The target is an Arm DNA-binding domain-containing protein from Bacteroidales.

Target sequence: MEKINLYVAVEQMKRITISRGTFSIKFRKWNRQTRDGGDMVILTAARLRKKATDESIENSSYKLFLTDTTTGRPLNCWECLVMEFNGKRITI

Starting nanobody, numbered sequentially along the chain: EVQLVESGGGVVQPGGSLRLSCAASGFTISRYVLYWYRQAAGIERELIASILPGGITFYVDSVKGRFTISRDNSENTMYLQMNSLRAEDTGLYYCAALNMAAYRQGNPGGSSYWGQGTLVTVSS

Folding the sequences together gives this model.
Amino acid sequence: MEKINLYVAVEQMKRITISRGTFSIKFRKWNRQTRDGGDMVILTAARLRKKATDESIENSSYKLFLTDTTTGRPLNCWECLVMEFNGKRITI
Amino acid sequence: EVQLVESGGGVVQPGGSLRLSCAASGFTISRYVLYWYRQAAGIERELIASILPGGITFYVDSVKGRFTISRDNSENTMYLQMNSLRAEDTGLYYCAALNMAAYRQGNPGGSSYWGQGTLVTVSS
């Protein structure tokens, strides 16, 4: 599998979003109850979004704010839990 | 100069335990995201666990419940406690550190450090 550095991937996410495109992303959810990583999430067509004004997110500077464009639903994920971006494995 | 040095690898029976250490020098780990990766023969290096500065931990499904990542900022050392070891856990175990502040400032080449790896062999 081809690899991409996390910083480069996030910069590409920004550029794709500005260009009104979408990207695929695979990440692990964080389970607050068990305080560990949980199920794998795959979004086939995502964009970055701004945090909503009524959305209180602890540690927001460590997170990516996403829209799943296939459902319109907002999500967030830990940046360090991103596993794949556009079919490439994330490296640090 | 910056180093991460893994230790604690060895040969162990299935069902056994090992504790890996990752000692950092040349920087303080307190503000870094810390990771354990492993690489089995013929396979790409895979992330297995990570721990954030605030103590939030992450595990892949294959190790969850068996492995525990931890950090001791006073010893400048990260650990991986591995219990209930299986043959498929055999591989080279690497620690890594990511400085999120340097990363976000656009300095990705200076923001991560890797250790050399320590070998874990699980065999009967």
């Amino acid at each position: 599998m081809e690899k991409i550095n996390l910083y480069v991937a996030v910069e590409q996410m920004k550029r794709i979003t500005i260009s009104r495109g979408t990207f695929s992303i695979k990440f692990r959810k964080w389970n607050r109850q068990t305080r560990d990583g949980g199920d794998m999430v795959i979004l086939t067509a995502a964009r970055l979004r701004k945090k909503a004004t009524d959305e209180s997110i602890e540690n927001s500077s460590y997170k990516l704010f996403l829209t799943d464009t296939t459902t319109g639903r907002p999500l967030n994920c830990w940046e360090c839990l991103v596993m794949e971006f556009n079919g490439k494995r994330i490296t640090i | 100069e910056v180093q991460l040095v893994e230790s604690g690898g060895g040969v162990v029976q299935p069902g056994g335990s090992l504790r890996l250490s990752c000692a950092a020098s040349g920087f303080t780990i307190s503000r870094y995201v810390l990771y354990w990766y492993r690489q089995a023969a013929g396979i790409e290096r895979e992330l297995i666990a990570s721990i954030l500065p605030g103590g939030i931990t992450f595990y892949v499904d294959s190790v969850k419940g068996r492995f525990t990542i931890s950090r001791d900022n006073s010893e400048n050392t990260m650990y991986l406690q591995m219990n209930s070891l299986r043959a498929e856990d055999t591989g080279l175990y690497y620690c890594a550190a990511l400085n999120m502040a340097a990363y976000r400032q656009g300095n990705p080449g200076g923001s991560s450090y890797w250790g050399q790896g320590t070998l874990v062999t699980v065999s009967s």

All structures and changes in binding described here were computed, not measured.

## Candidate 1: Y103L and P108L

In the binder's CDR3 loop, Tyr103 lay against the target's Leu6, Tyr7 and Glu79 and hydrogen-bonded to each, while Pro108 rested on Tyr7. With leucine at both positions, predicted binding was essentially unchanged, and the starting design was kept. Leu103 still touched Leu6 and Tyr7, and Leu108 touched Tyr7, suggesting that nonpolar contact mattered more here than the tyrosine's hydrogen bonds.

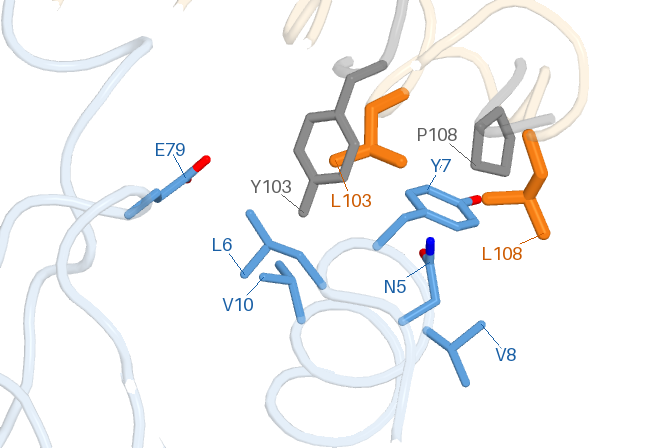
Y103L and P108L near target Leu6, Tyr7 and Glu79, with old side chains gray, new ones orange and target residues blue. Throughout, dashed lines are the polar contacts of just the one model drawn; only those that persist from model to model count as bonds in the text.

## Candidate 2: I56F, T57I and F58V

In CDR2, Ile56 contacted the target's Trp30 and Trp78, Thr57 shared a backbone hydrogen bond with Gly37, and Phe58 met Leu81. The substitutions were predicted to improve binding, making this the best design so far.

Phe56 kept both tryptophan contacts, Ile57 only grazed Trp30 and Gly37, and Val58 sat against Gly37. Elsewhere, binder Tyr35 gained a hydrogen bond to the target's Cys80 backbone. An aromatic ring may suit the tryptophans, though no substitution can be credited alone.

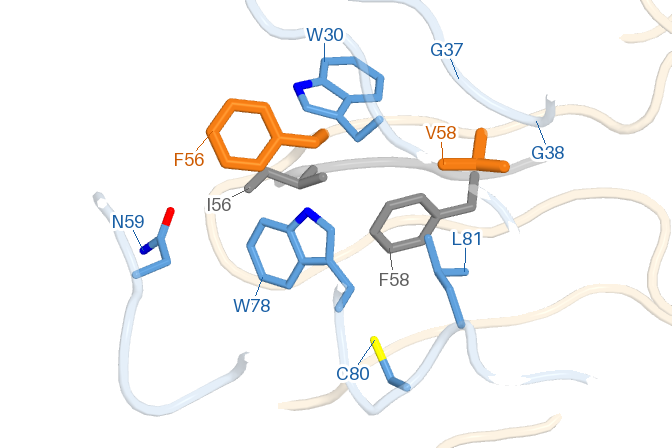
F58V and I56F near target Trp30, Gly37, Trp78 and Leu81.

## Candidate 3: V33L, A96M and G106M

Binder Val33 sat against the target's Cys80, while Ala96 and Gly106 brushed Ile92 and Tyr7, respectively. Enlarging all three was predicted to weaken binding greatly, and the candidate was dropped. No reliable bound arrangement emerged, so crowding is only a possible explanation.

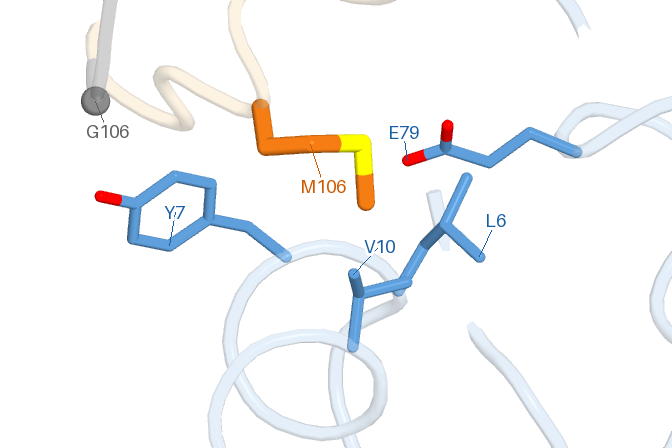
G106M, overlaid on the earlier design's pose, near target Leu6 and Tyr7.

## Candidate 4: V58F and Y103F

Binder Val58 touched the target's Gly37, and Tyr103 contacted Leu6, Tyr7 and Glu79, hydrogen-bonding to the last. The double phenylalanine candidate scored below the best design so far and was set aside.

Phe58 reached Arg28, Gly37 and Leu81, while Phe103, lacking a hydroxyl, lost Glu79. Binder Tyr35 also lost its bond to Cys80. The larger ring at 58 may have unsettled neighboring contacts, but the two effects cannot be separated.

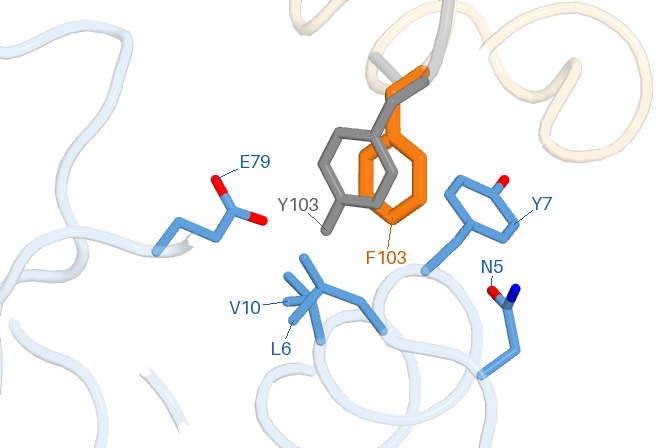
Y103F near target Leu6, Tyr7 and Glu79.

## Candidate 5: Y35G and P53A

Binder Tyr35 bonded to the target's Cys80 backbone and leaned on Ile92, while Pro53 met Tyr62 and Trp78. Predicted binding was sharply reduced, and neither substitution was kept. The complex could not be modelled with confidence, but glycine has no side chain and may have left a gap where the tyrosine had been.

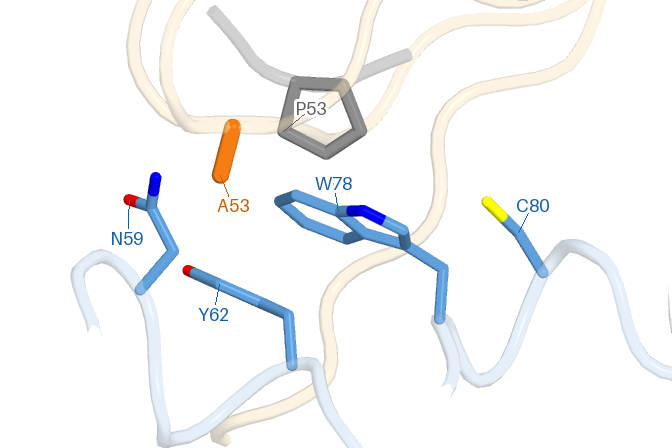
P53A near target Tyr62 and Trp78.

## Candidate 6: V33L, L98N and R104I

Binder Val33 and Leu98 touched the target's Cys80 and Ile92, respectively. Arg104 formed a salt bridge with Glu79 and a hydrogen bond to the Ser61 backbone. The combination was predicted to be strongly deleterious and was discarded. Its placement was uncertain, though isoleucine cannot replace arginine's charge pairing, and polar asparagine is probably a poor partner for Ile92.

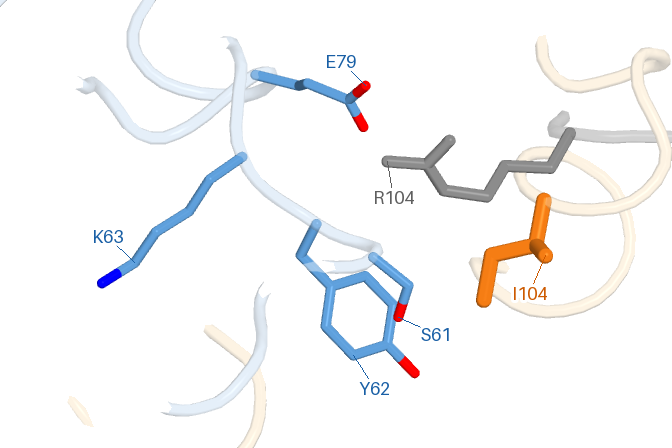
R104I near target Ser61, Tyr62 and Glu79.

## Candidate 7: P53L and V58L

Leucines replaced binder Pro53, which contacted the target's Tyr62 and Trp78, and Val58, which contacted Gly37. Predicted binding was improved, and both substitutions were carried forward.

Leu53 kept only Tyr62, but Leu58 spanned Gly37, Gly38 and Leu81. Binder Leu52 gained contact with Trp30 and Leu98 with Cys80, while Glu44 traded a salt bridge to Lys3 for contact with Arg89. Leucine at 58 plausibly offers more reach than valine without phenylalanine's bulk, although Leu53 may also have contributed.

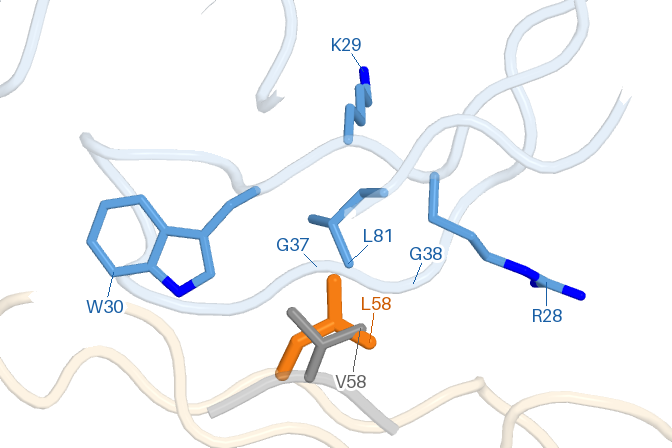
V58L near target Gly37, Gly38 and Leu81.

## Candidate 8: L52Y, F56K and A97F

Binder Leu52 nestled among the target's Trp30, Trp78 and Leu81, Phe56 touched Trp30, and Ala97 had no steady partner. This candidate scored far below the best design so far and was not kept. It yielded no trustworthy complex. Adding a hydroxyl and a charge may have spoiled a hydrophobic patch, or Phe97 may have disturbed the binder itself.

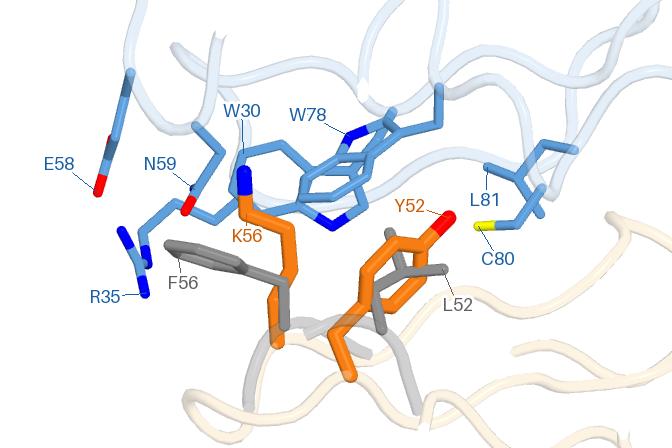
L52Y and F56K, overlaid on the earlier design's pose, near target Trp30, Trp78 and Leu81.

## Candidate 9: V33A and S112F

Binder Val33 contacted the target's Cys80, while Ser112 touched Ile92 and hydrogen-bonded to its backbone. The pair was predicted to impair binding severely and was dropped. No dependable contacts could be assigned, but alanine would cover less of Cys80, and phenylalanine would put a bulky ring in place of a small hydrogen-bonding group.

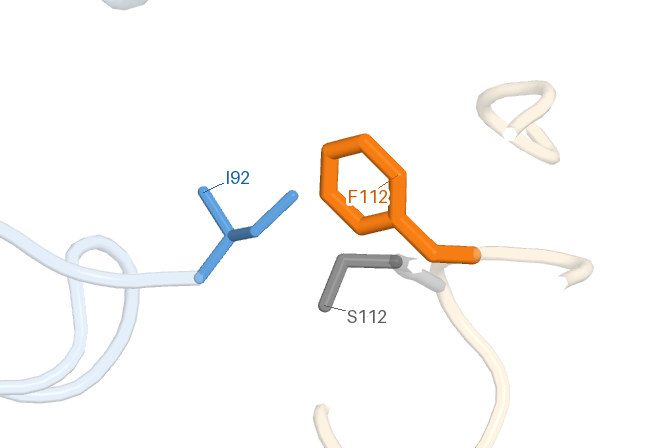
S112F beside target Ile92.

## Candidate 10: L58F and S112A

Binder Leu58 lay across the target's Gly37, Gly38 and Leu81, and Ser112 bonded to the Ile92 backbone. Predicted binding was greatly reduced, so both residues stayed as they were.

Phe58 touched Arg28, Trp30, Gly37 and Leu81, and Ala112 still met Ile92 but without the hydrogen bond. Binder Leu98 lost Cys80. Either the missing bond or an awkward fit for the ring could be responsible, and wider contact at 58 was no guarantee of a gain.

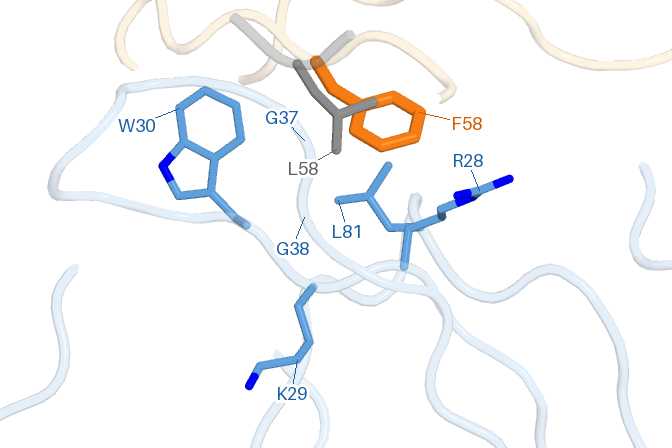
L58F near target Arg28, Trp30, Gly37 and Leu81.

## Candidate 11: S50K and Y103A

Binder Ser50 had no consistent target contact, whereas Tyr103 touched Leu6, Tyr7 and Glu79, bonding to Glu79 and the Leu6 backbone. These substitutions were predicted to weaken binding markedly and were discarded. The binder could not be placed reliably. Alanine may be too small to cover Leu6 and Tyr7, and a long, charged lysine may have been hard to accommodate.

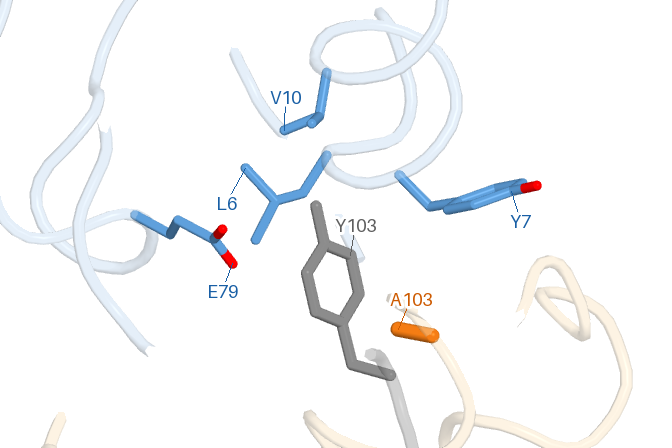
Y103A near target Leu6, Tyr7 and Glu79.

## Candidate 12: Y59N and M100F

Binder Tyr59 skimmed the target's Gly37 and Gly38, and Met100 rested against Tyr62 and Glu79. The pair was predicted to be roughly neutral and was not adopted. Asn59 remained peripheral and Phe100 kept methionine's partners, so both positions appear to have some latitude, despite a few contacts lost elsewhere in CDR3.

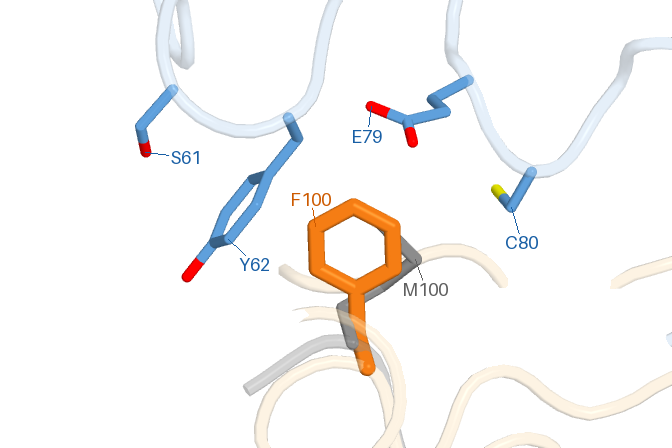
M100F near target Tyr62 and Glu79.

## Candidate 13: R31T and Y103L

Binder Arg31 made no lasting contact with the target, while Tyr103 covered Leu6, Tyr7 and Glu79, with hydrogen bonds to Leu6 and Glu79. This candidate scored above the best design so far and replaced it.

Thr31 likewise had no steady partner, and Leu103 retained only Leu6 and Tyr7. Binder Leu58 exchanged Gly37 for Trp30. These contacts do not readily explain the gain. Y103L had been part of a neutral pair in candidate 1, so the accompanying substitution or the remodelled CDR2 may have made the difference.

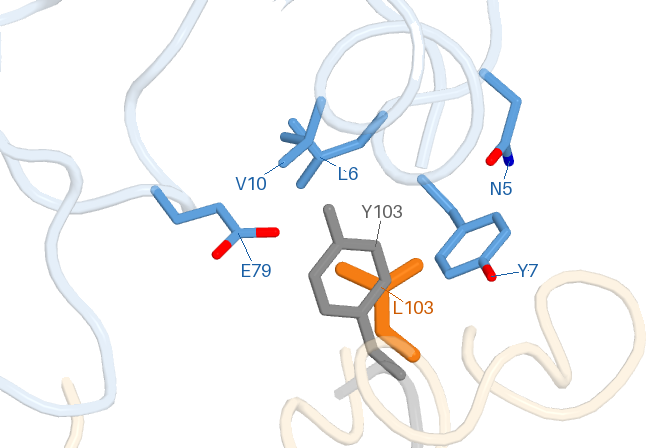
Y103L near target Leu6, Tyr7 and Glu79.

## Candidate 14: L103D and S111A

The binder's new Leu103 lay on the target's Leu6 and Tyr7, and Ser111 had no regular contact. The substitutions were predicted to be highly deleterious and were dropped. No convincing complex was found, but aspartate would bring a negative charge to a nonpolar patch near Glu79, a likely mismatch.

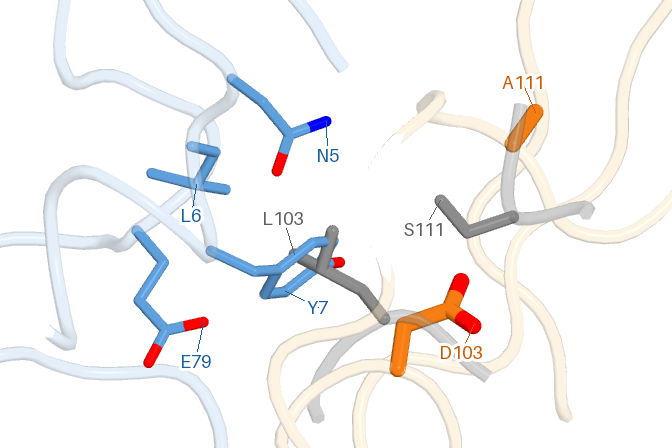
L103D and S111A, shown with target Leu6, Tyr7 and Glu79.

## Candidate 15: L98Q and S112M

Binder Leu98 and Ser112 both touched the target's last residue, Ile92, with the serine also bonding to its backbone. Predicted binding was much reduced, and neither substitution was retained. The bound geometry was unresolved. Making the nonpolar partner polar and the polar partner nonpolar may have undone both kinds of interaction with Ile92.

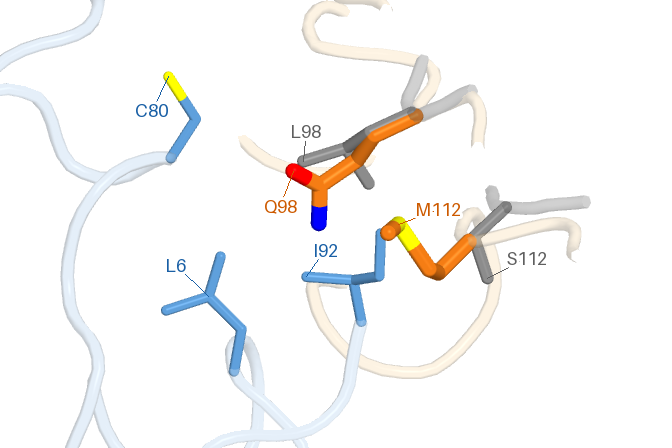
L98Q and S112M, overlaid on the earlier design's pose, near target Leu6, Cys80 and Ile92.

## Candidate 16: L98F and L103F

Phenylalanines replaced binder Leu98, on the target's Ile92, and Leu103, on Leu6 and Tyr7. The candidate scored far below the best design so far, so the leucines stayed.

Both rings kept the old partners, with Phe98 adding Leu6 and Cys80 and Phe103 adding Glu79. The contacts alone do not explain the loss, though rigid rings may fit this space less comfortably than leucines.

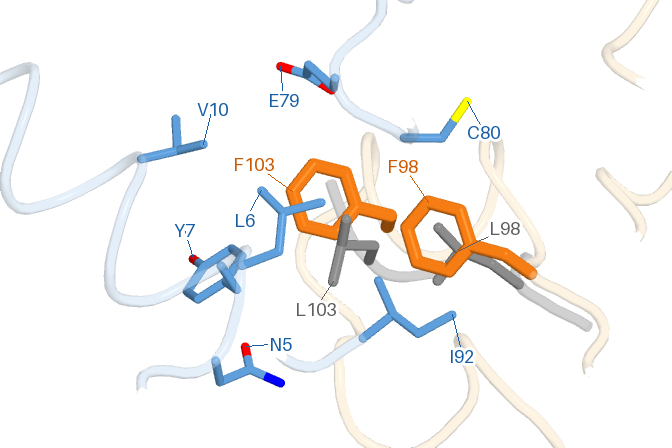
L103F and L98F near target Leu6, Tyr7, Glu79, Cys80 and Ile92.

## Candidate 17: V33K, L52F and G106A

Binder Val33 met the target's Cys80, Leu52 contacted Trp30, Trp78 and Leu81, and Gly106 grazed Tyr7. Together the substitutions were predicted to impair binding greatly, and they were not kept.

Lys33 bonded to the Cys80 backbone, Phe52 exchanged Trp30 for Cys80, and the Ala106 backbone bonded to Tyr7. However, the binder shifted, losing Tyr35's bond to Cys80 and the polar links from Glu44 and Arg45 to the target's Arg89. The local gains probably came at the expense of the overall fit.

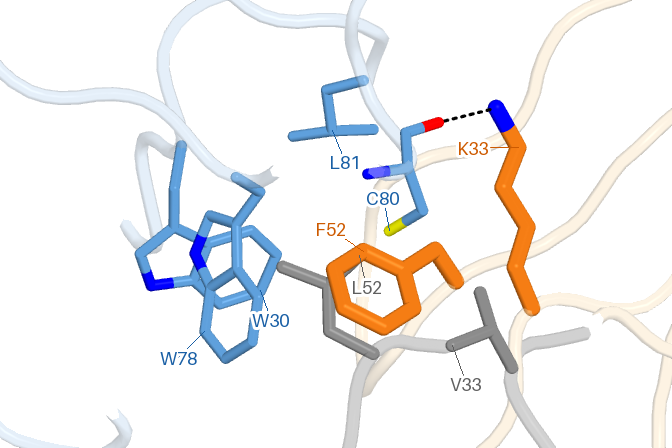
L52F and V33K near target Trp30, Trp78, Cys80 and Leu81.

## The final design and what the target favors

Candidate 13 was the best overall, carrying R31T, P53L, I56F, T57I, F58L and Y103L. Its predicted binding was greatly improved over the start, and its interface was modelled with moderate confidence.

Final sequence: EVQLVESGGGVVQPGGSLRLSCAASGFTISTYVLYWYRQAAGIERELIASILLGGFILYVDSVKGRFTISRDNSENTMYLQMNSLRAEDTGLYYCAALNMAALRQGNPGGSSYWGQGTLVTVSS

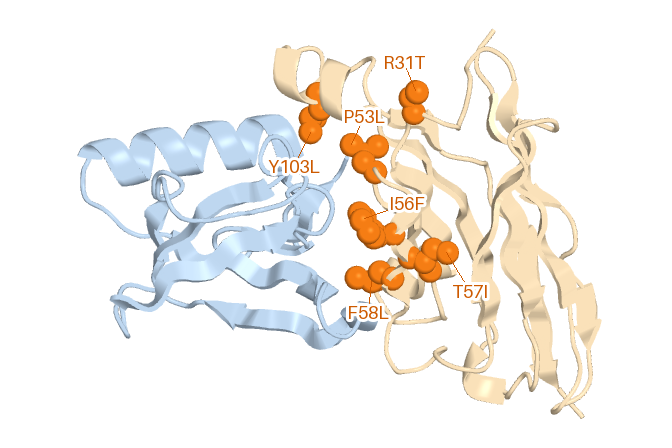
The final complex, with the target pale blue, the binder pale orange and side chains that differ from the start as orange spheres.

The predictions favor a largely hydrophobic binding face, although substitutions always came in groups and individual preferences remain inferences. In CDR2, Leu52, Phe56 and Leu58 together cover the target's Trp30, Trp78 and Leu81, while Leu53 meets Tyr62. Medium-sized nonpolar side chains also suit binder position 33 against Cys80, 98 against Ile92, and 103 against Leu6 and Tyr7. Tyrosine appears workable at 103, as does either methionine or phenylalanine at 100.

Around this face, the predictions favor keeping the polar links: binder Tyr35, Arg104 and Ser112 to the target backbone at Cys80, Ser61 and Ile92, respectively, and salt bridges from framework Glu44 and Lys64 to the target's Arg89 and Asp36.

They disfavor combinations that put charge at binder positions 33, 56 or 103, make 98 polar, strip down 35 or 103, or replace Val33 or Ser112. Extra bulk also calls for caution: every candidate that introduced phenylalanine at 52, 58, 98 or 103 was predicted to bind more weakly, even when the ring touched more of the target.